A nanobody against a solute-binding domain from Spirochaeta lutea

An arginine on one strand of the target offered the nanobody several kinds of partnership at once: a charge to pair with, hydrogen bonds to accept and a long stem to lie against. The target was a solute-binding protein family 3/N-terminal domain-containing protein from Spirochaeta lutea, possibly represented here by a single domain. All structures were computed, and every statement about binding is a prediction drawn from those models, with nothing measured.

Target sequence: MMAGSLIMSACSDSETRALDLPVEELIVTRGRFGVIQPHYARIHEEADSSSRVVDLVRRGGVVELIEAAPFETLERGSVDYWYSVAYSIVLPNGSPQSREGWIFGQDLVLFTTRARAQNASAQLGDGVYGHE

Starting nanobody: QVQLQESGGGLVQAGGSLRLSCAVSGSISSIPAMDWYRQAPGKQRELVASLFIDGIRDYADSVKGRFTITRDNAKNTVYLQMNSLKPEDTAVYYCHALFLGKSGLLRLESYWGQGTQVTVSS

Folding the sequences together gives this model.
């Protein structure tokens, strides 16, 4: 076991560095697009449920993930990340507007491409969407 | 300026009922959501019930089947009927409203009441 101590010391360095990847690479691994699951999801000003709600988005809405908070949070009995997302609304004058805000990951199912998210959105109205 | 005032809190034995009221006053625009939150000592504030402008209601799992949110538009008042109360329901209950902002951005604006204490004894 004494000779193994030097070998174990060398192995620990490489695994530690892999766990320090930037938040943007976590988004690439988990997906870049989300589909809203509840009838209404709340968009927050910050990655915190006590922060101001700035928007409501409906089930089936497709959002683009910008970043994940660098920590997990327990909300509504579930452990997940907060995500900063981009989404679009249409103003009364017909103009589209891009907005950004924070949403808790429990409200999303994640996809790697917009096309897959759009397909999942189309399926959500009448059934349980099972991609998790 | 919008104001929310809760009432109807108090002390009740487990298994009992209370009805909370939230009176909305001031300049009132479209209200996409009216909510009840609660905060127990030492815990984060949590969403308990929501009533959306299209009539959809949503509840935290811990209160489904026991709590009912309703609205009386003539009185500009939202209610939370709380039945089969448990000691775990002990908290300060807050009324919350999301109002459609008047700016060209159509952002929601968040307003809170002062809170009303609910205490459920065993």
């Amino acid at each position: 076991m004494m000779a193994g101590s030097l070998i174990m010391s060398a192995c620990s360095d490489s695994e530690t560095r892999a766990l320090d990847l930037p938040v943007e690479e976590l988004i690439v691994t988990r997906g870049r697009f989300g589909v809203i699951q509840p009838h209404y999801a709340r968009i927050h000003e910050e990655a915190d449920s006590s922060s101001r709600v700035v928007d409501l988005v409906r089930r089936g809405g497709v959002v683009e993930l910008i970043e994940a908070a660098p920590f997990e949070t327990l909300e509504r009995g579930s452990v997940d990340y907060w995500y900063s997302v981009a989404y679009s609304i249409v103003l009364p004058n017909g103009s589209p507007q891009s907005r950004e805000g924070w949403i808790f990951g429990q409200d999303l199912v994640l996809f790697t491409t917009r096309a897959r998210a759009q397909n999942a959105s189309a399926q959500l109205g009448d059934g349980v969407y099972g991609h998790e | 300026q919008v104001q929310l005032q809760e009432s109807g809190g108090g002390l009740v034995q487990a298994g009992g009922s209370l009805r909370l009221s939230c009176a909305v006053s001031g300049s009132i625009s479209s209200i996409p959501a009216m909510d009840w939150y609660r905060q127990a000592p030492g815990k984060q504030r949590e969403l308990v019930a929501s009533l959306f402008i299209d009539g959809i209601r949503d509840y935290a799992d811990s209160v489904k089947g026991r709590f009912t949110i309703t609205r009386d538009n003539a009185k500009n008042t939202v209610y939370l009927q709380m039945n089969s109360l448990k000691p775990e329901d002990t908290a300060v209950y807050y009324c919350h409203a999301l109002f459609l902002g008047k700016s060209g951005l159509l952002r929601l604006e968040s307003y809170w009441g002062q809170g009303t204490q609910v205490t459920v004894s065993s």

That arginine was R42, and in the starting design it met the binder's D35, S50 and framework residue L47 (numbering is sequential along each chain and follows no antibody scheme). The binder's CDR2 loop covered target H39 and Y40, while its CDR3 ran along target residues R52 to L56 and reached toward P92 and R99. Each variant was made from the running best, initially the starting design, and compared with it.

Swapping in D to W at position 54, in CDR2, gave a much weaker predicted binder. The aspartate had formed a salt bridge with target R58 and had both hydrogen-bonded to and rested against target Y40. The variant could not be placed reliably on the target. Tryptophan is bulky and uncharged, so lost charge pairing and crowding were both plausible causes.

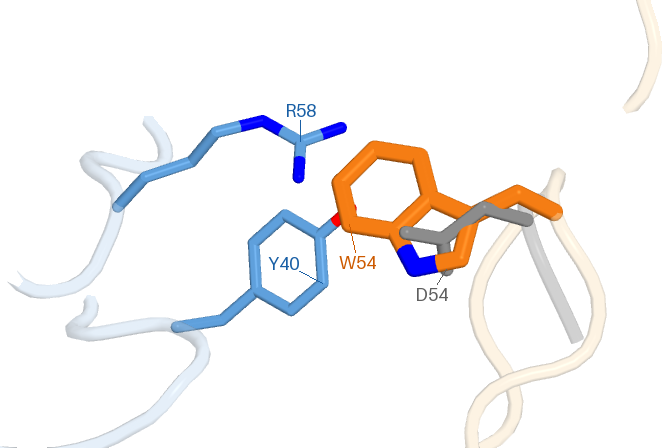
D to W at binder position 54, overlaid on the earlier pose near target Y40 and R58, with the old side chain gray, the new one orange and target residues blue. Here and below, any dashes link polar atoms that lie close in one sampled model; the discussion ignores those that don't recur across predictions.

In the presence of L to K at position 108, in CDR3, predicted binding appeared greatly diminished. The leucine had lain against target V54, D55 and L56, while its backbone hydrogen-bonded to R52 and to the backbone of V54. No dependable arrangement emerged with lysine. It could in principle make the same backbone bonds, so the likelier difficulty was a charge on a largely nonpolar patch.

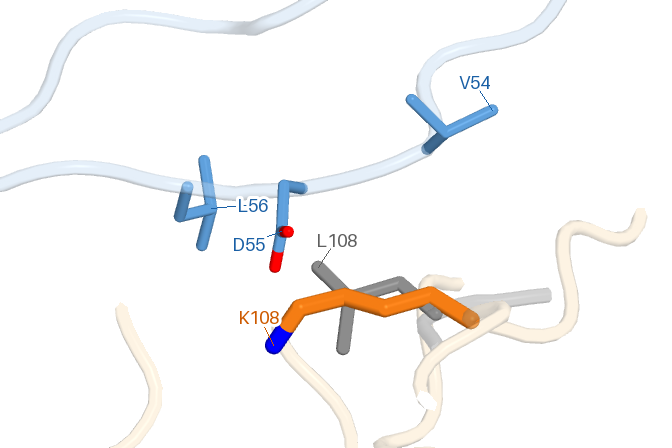
L to K at binder position 108, overlaid on the earlier pose near target V54, D55 and L56.

The next variant carried D to K at position 35, in CDR1, and the prediction was sharply reduced binding. The aspartate had made a salt bridge with target R42. Lysine presumably replaced that attraction with repulsion, although the model was too uncertain to show where it lay.

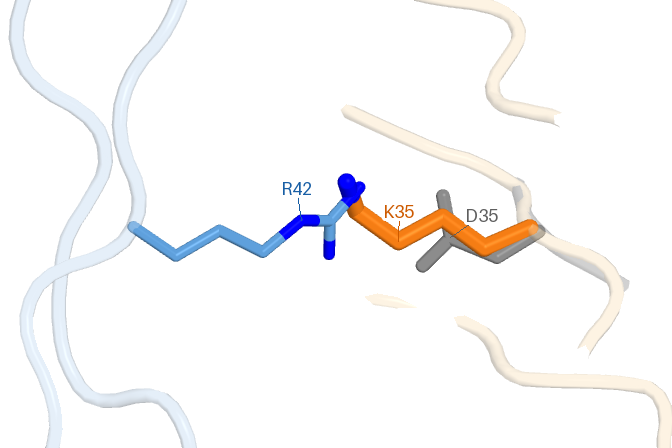
D to K at binder position 35, overlaid on the earlier pose beside target R42.

With D to Q at the same position, the binder was predicted to hold the target far less tightly. Again the complex had no trustworthy geometry. Glutamine is neutral and can still form hydrogen bonds, so repulsion alone could not explain both results. The feature missing from both variants was a negative charge facing target R42.

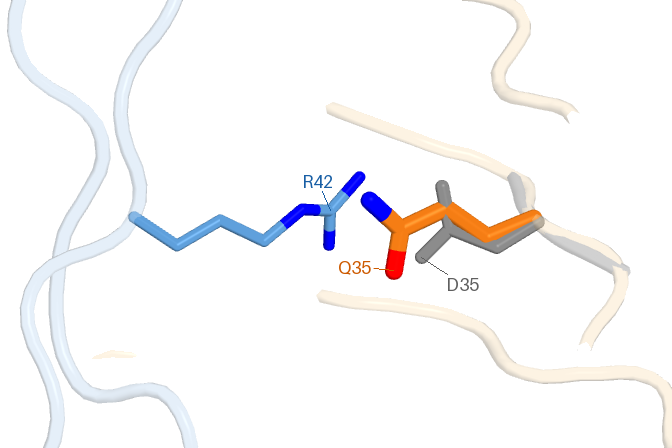
D to Q at binder position 35, overlaid on the earlier pose beside target R42.

Exchanging I for L at position 56, in CDR2, left predicted binding about level with the running best. Leucine sat against target H39 and Y40 as isoleucine had. These rings seemed to accept a medium-sized aliphatic partner with either branching pattern. The starting design remained the running best.

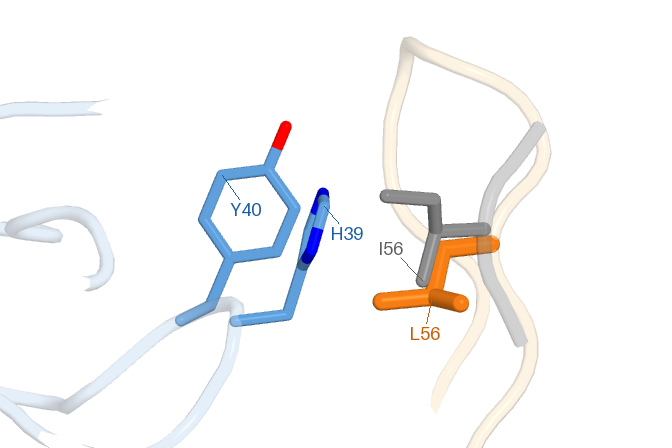
I to L at binder position 56, with target H39 and Y40.

In the presence of P to E at position 32, in CDR1, and L to R at position 105, in CDR3, predicted binding appeared greatly enhanced. Residue 32 only grazed target L56, before and after. Residue 105 kept its backbone hydrogen bond to target R99, but now brought a positive charge close to that arginine. These contacts did not explain the gain, and neither substitution could be credited alone. Both were carried forward in the new running best.

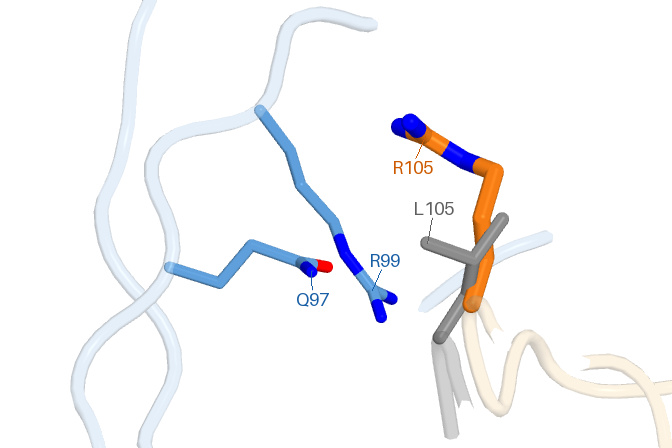
L to R at binder position 105, with target Q97 and R99.

Another variant combined L to G at position 106 with E to D at position 109, both in CDR3, and was predicted to bind less well. The leucine had packed against target P92, whereas glycine merely brushed D55 and R99. At position 109, where glutamate had made no steady contact, aspartate gained a salt bridge with target R52. Lost packing or a looser loop may have outweighed the new ion pair, but the two effects were not separated.

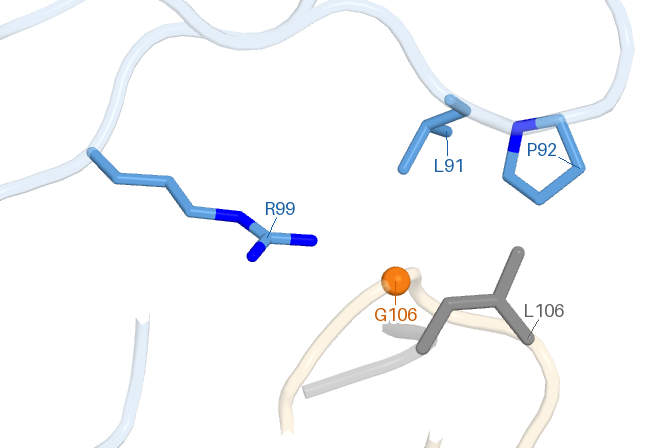
L to G at binder position 106, with target L91, P92 and R99.

With R to D at position 105, the binder was expected to hold the target about as tightly as before. The backbone hydrogen bond to target R99 persisted, and the pairing of like charges disappeared. Since reversing the charge mattered so little, this position probably acted mainly through its backbone. The running best kept its arginine.

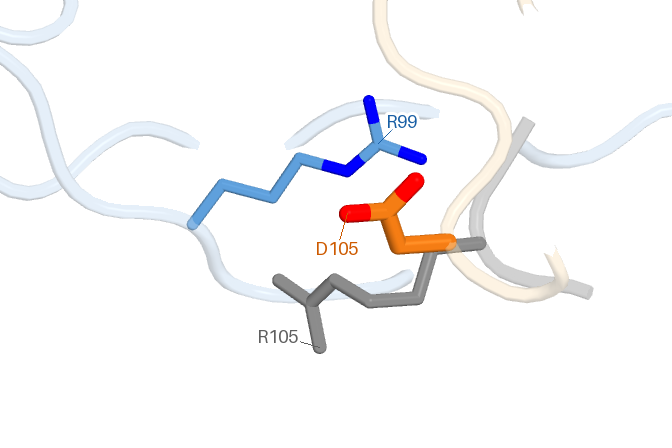
R to D at binder position 105, with target R99.

Swapping in D to E at position 35 together with L to F at position 108 produced a weaker predicted binder. Glutamate preserved the salt bridge with target R42. Phenylalanine preserved the backbone bonds to target R52 and V54 and the packing on V54, D55 and L56. Both new side chains were larger and may have fitted less comfortably, but the unchanged contacts could not identify the cause.

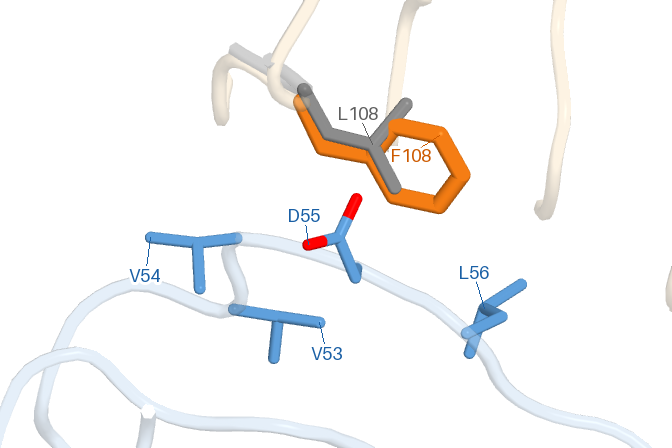
L to F at binder position 108, with target V53, V54, D55 and L56.

In the presence of F to L at position 52, in CDR2, modelled binding fell steeply. The phenyl ring had lain against both target Y40 and L56, and the leucine variant found no convincing placement. Hydrophobicity was apparently insufficient, and the reach or flat face of the ring may have been needed to span these residues.

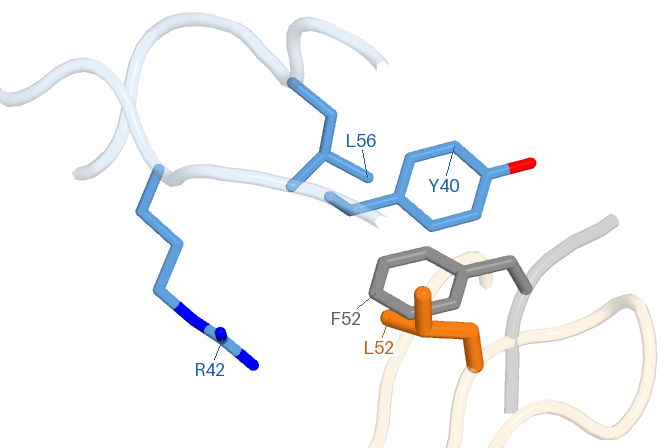
F to L at binder position 52, with target Y40, R42 and L56.

For L to F at position 98, in CDR3, the prediction was much reduced binding. The leucine had nestled against target V53 and L56. With phenylalanine the structure of the complex was left in doubt, perhaps because a larger, rigid ring could not fit the same space.

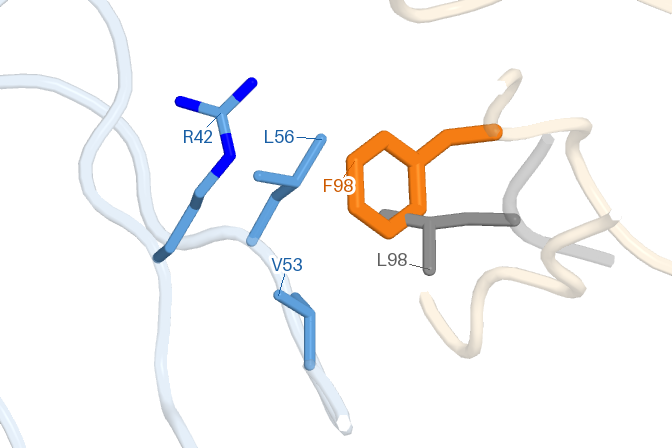
L to F at binder position 98, with target R42, V53 and L56.

With E to D at position 32, the binder was predicted to bind far less tightly. Both acids made only glancing contact with target L56, so the contacts offered no explanation. The charge was unchanged, which pointed to side-chain length or an influence on the shape of CDR1. Together with the indifference at position 105, this hinted that E32 had mattered in the earlier paired gain, without proving it.

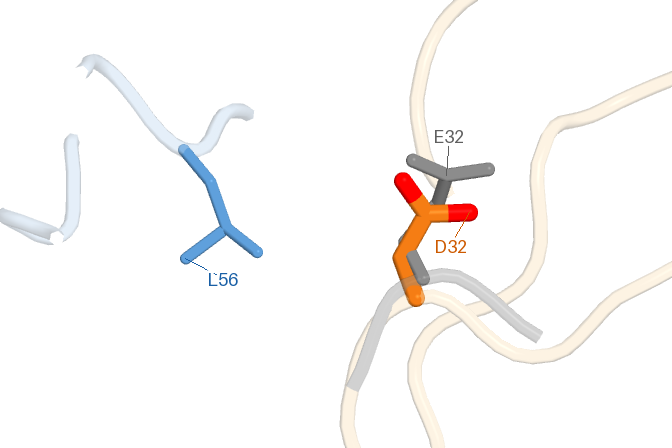
E to D at binder position 32, with target L56.

Exchanging S for N at position 110, in CDR3, gave a stronger predicted binder. Serine had scarcely reached target R52. Asparagine packed against R52 and V53 and hydrogen-bonded to the backbone of V53, its longer polar side chain apparently closing a gap. This variant became the running best.

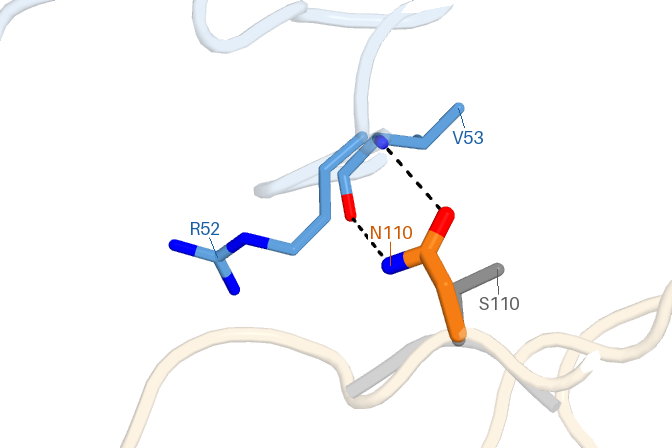
S to N at binder position 110, with target R52 and V53.

In the presence of G to P at position 101, also in CDR3, predicted binding appeared enhanced. Neither residue had lasting contact with the target, but the binder's L108 now packed on target V53 as well. Proline restricts the backbone and may have held the loop in a shape suited to the site. The substitution was carried forward.

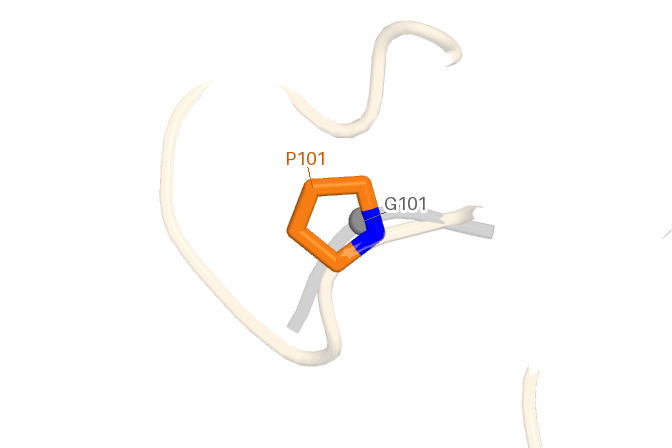
G to P at binder position 101, with no target residue near enough to be drawn.

A variant pairing S to G at position 50, in CDR2, with L to I at position 98 was predicted to bind more weakly. Glycine lost the serine's hydrogen bond to target R42, and isoleucine kept contact with target V53 but not L56. The binder also shifted. Its Y37 and R45 formed hydrogen bonds with target S49, and R45 leaned on target S50, while its L106 left target P92 and its L108 left target V53. The new contacts evidently did not compensate, though neither substitution could be blamed alone.

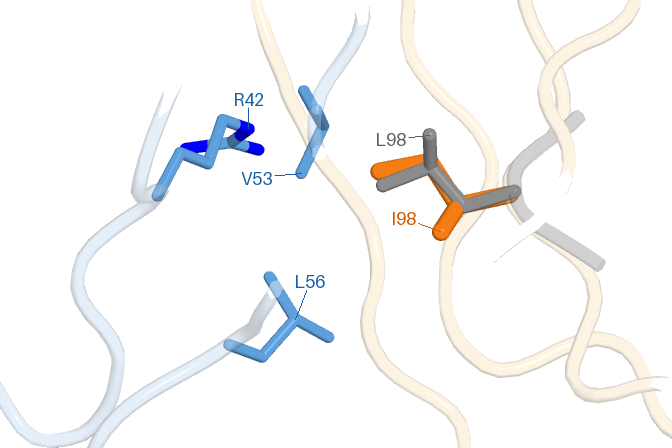
L to I at binder position 98, with target R42, V53 and L56.

The best design overall therefore carried P to E at position 32, G to P at 101, L to R at 105 and S to N at 110. It was predicted to bind far better than the starting nanobody, with a confidently modelled interface.

Final nanobody: QVQLQESGGGLVQAGGSLRLSCAVSGSISSIEAMDWYRQAPGKQRELVASLFIDGIRDYADSVKGRFTITRDNAKNTVYLQMNSLKPEDTAVYYCHALFLPKSGRLRLENYWGQGTQVTVSS

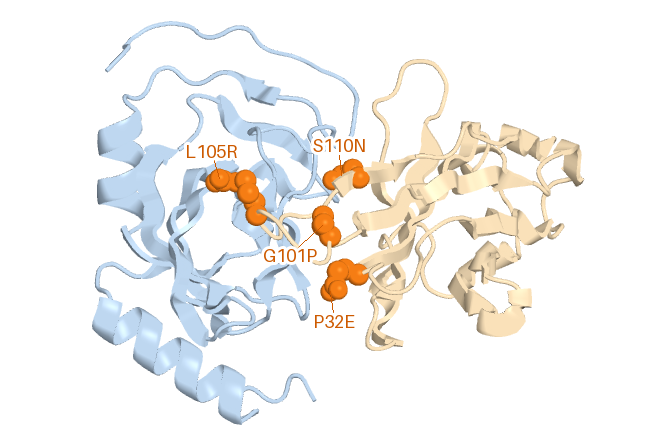
The whole final complex, with the target pale blue, the binder pale orange and the side chains that differ from the start as orange spheres.

The predictions favored short acids at binder positions 35 and 54, facing target R42 and R58, with S50 retained as a further partner for R42. On the nonpolar surface formed by target Y40, V53, V54 and L56, they favored an aromatic ring at binder position 52 and leucines at 98 and 108. The best design also kept L106 against target P92, and R107, never varied, paired with target D55 and hydrogen-bonded to Y87. Asparagine at 110 suited the backbone of target V53, while glutamate at 32 and proline at 101 were preferred despite little or no direct contact. Positions 56 and 105 tolerated the alternatives tried. The models argued against removing the acids, placing a positive charge at 108, shortening residue 32, or exchanging leucine and phenylalanine at 52 or 98 as though they were equivalent.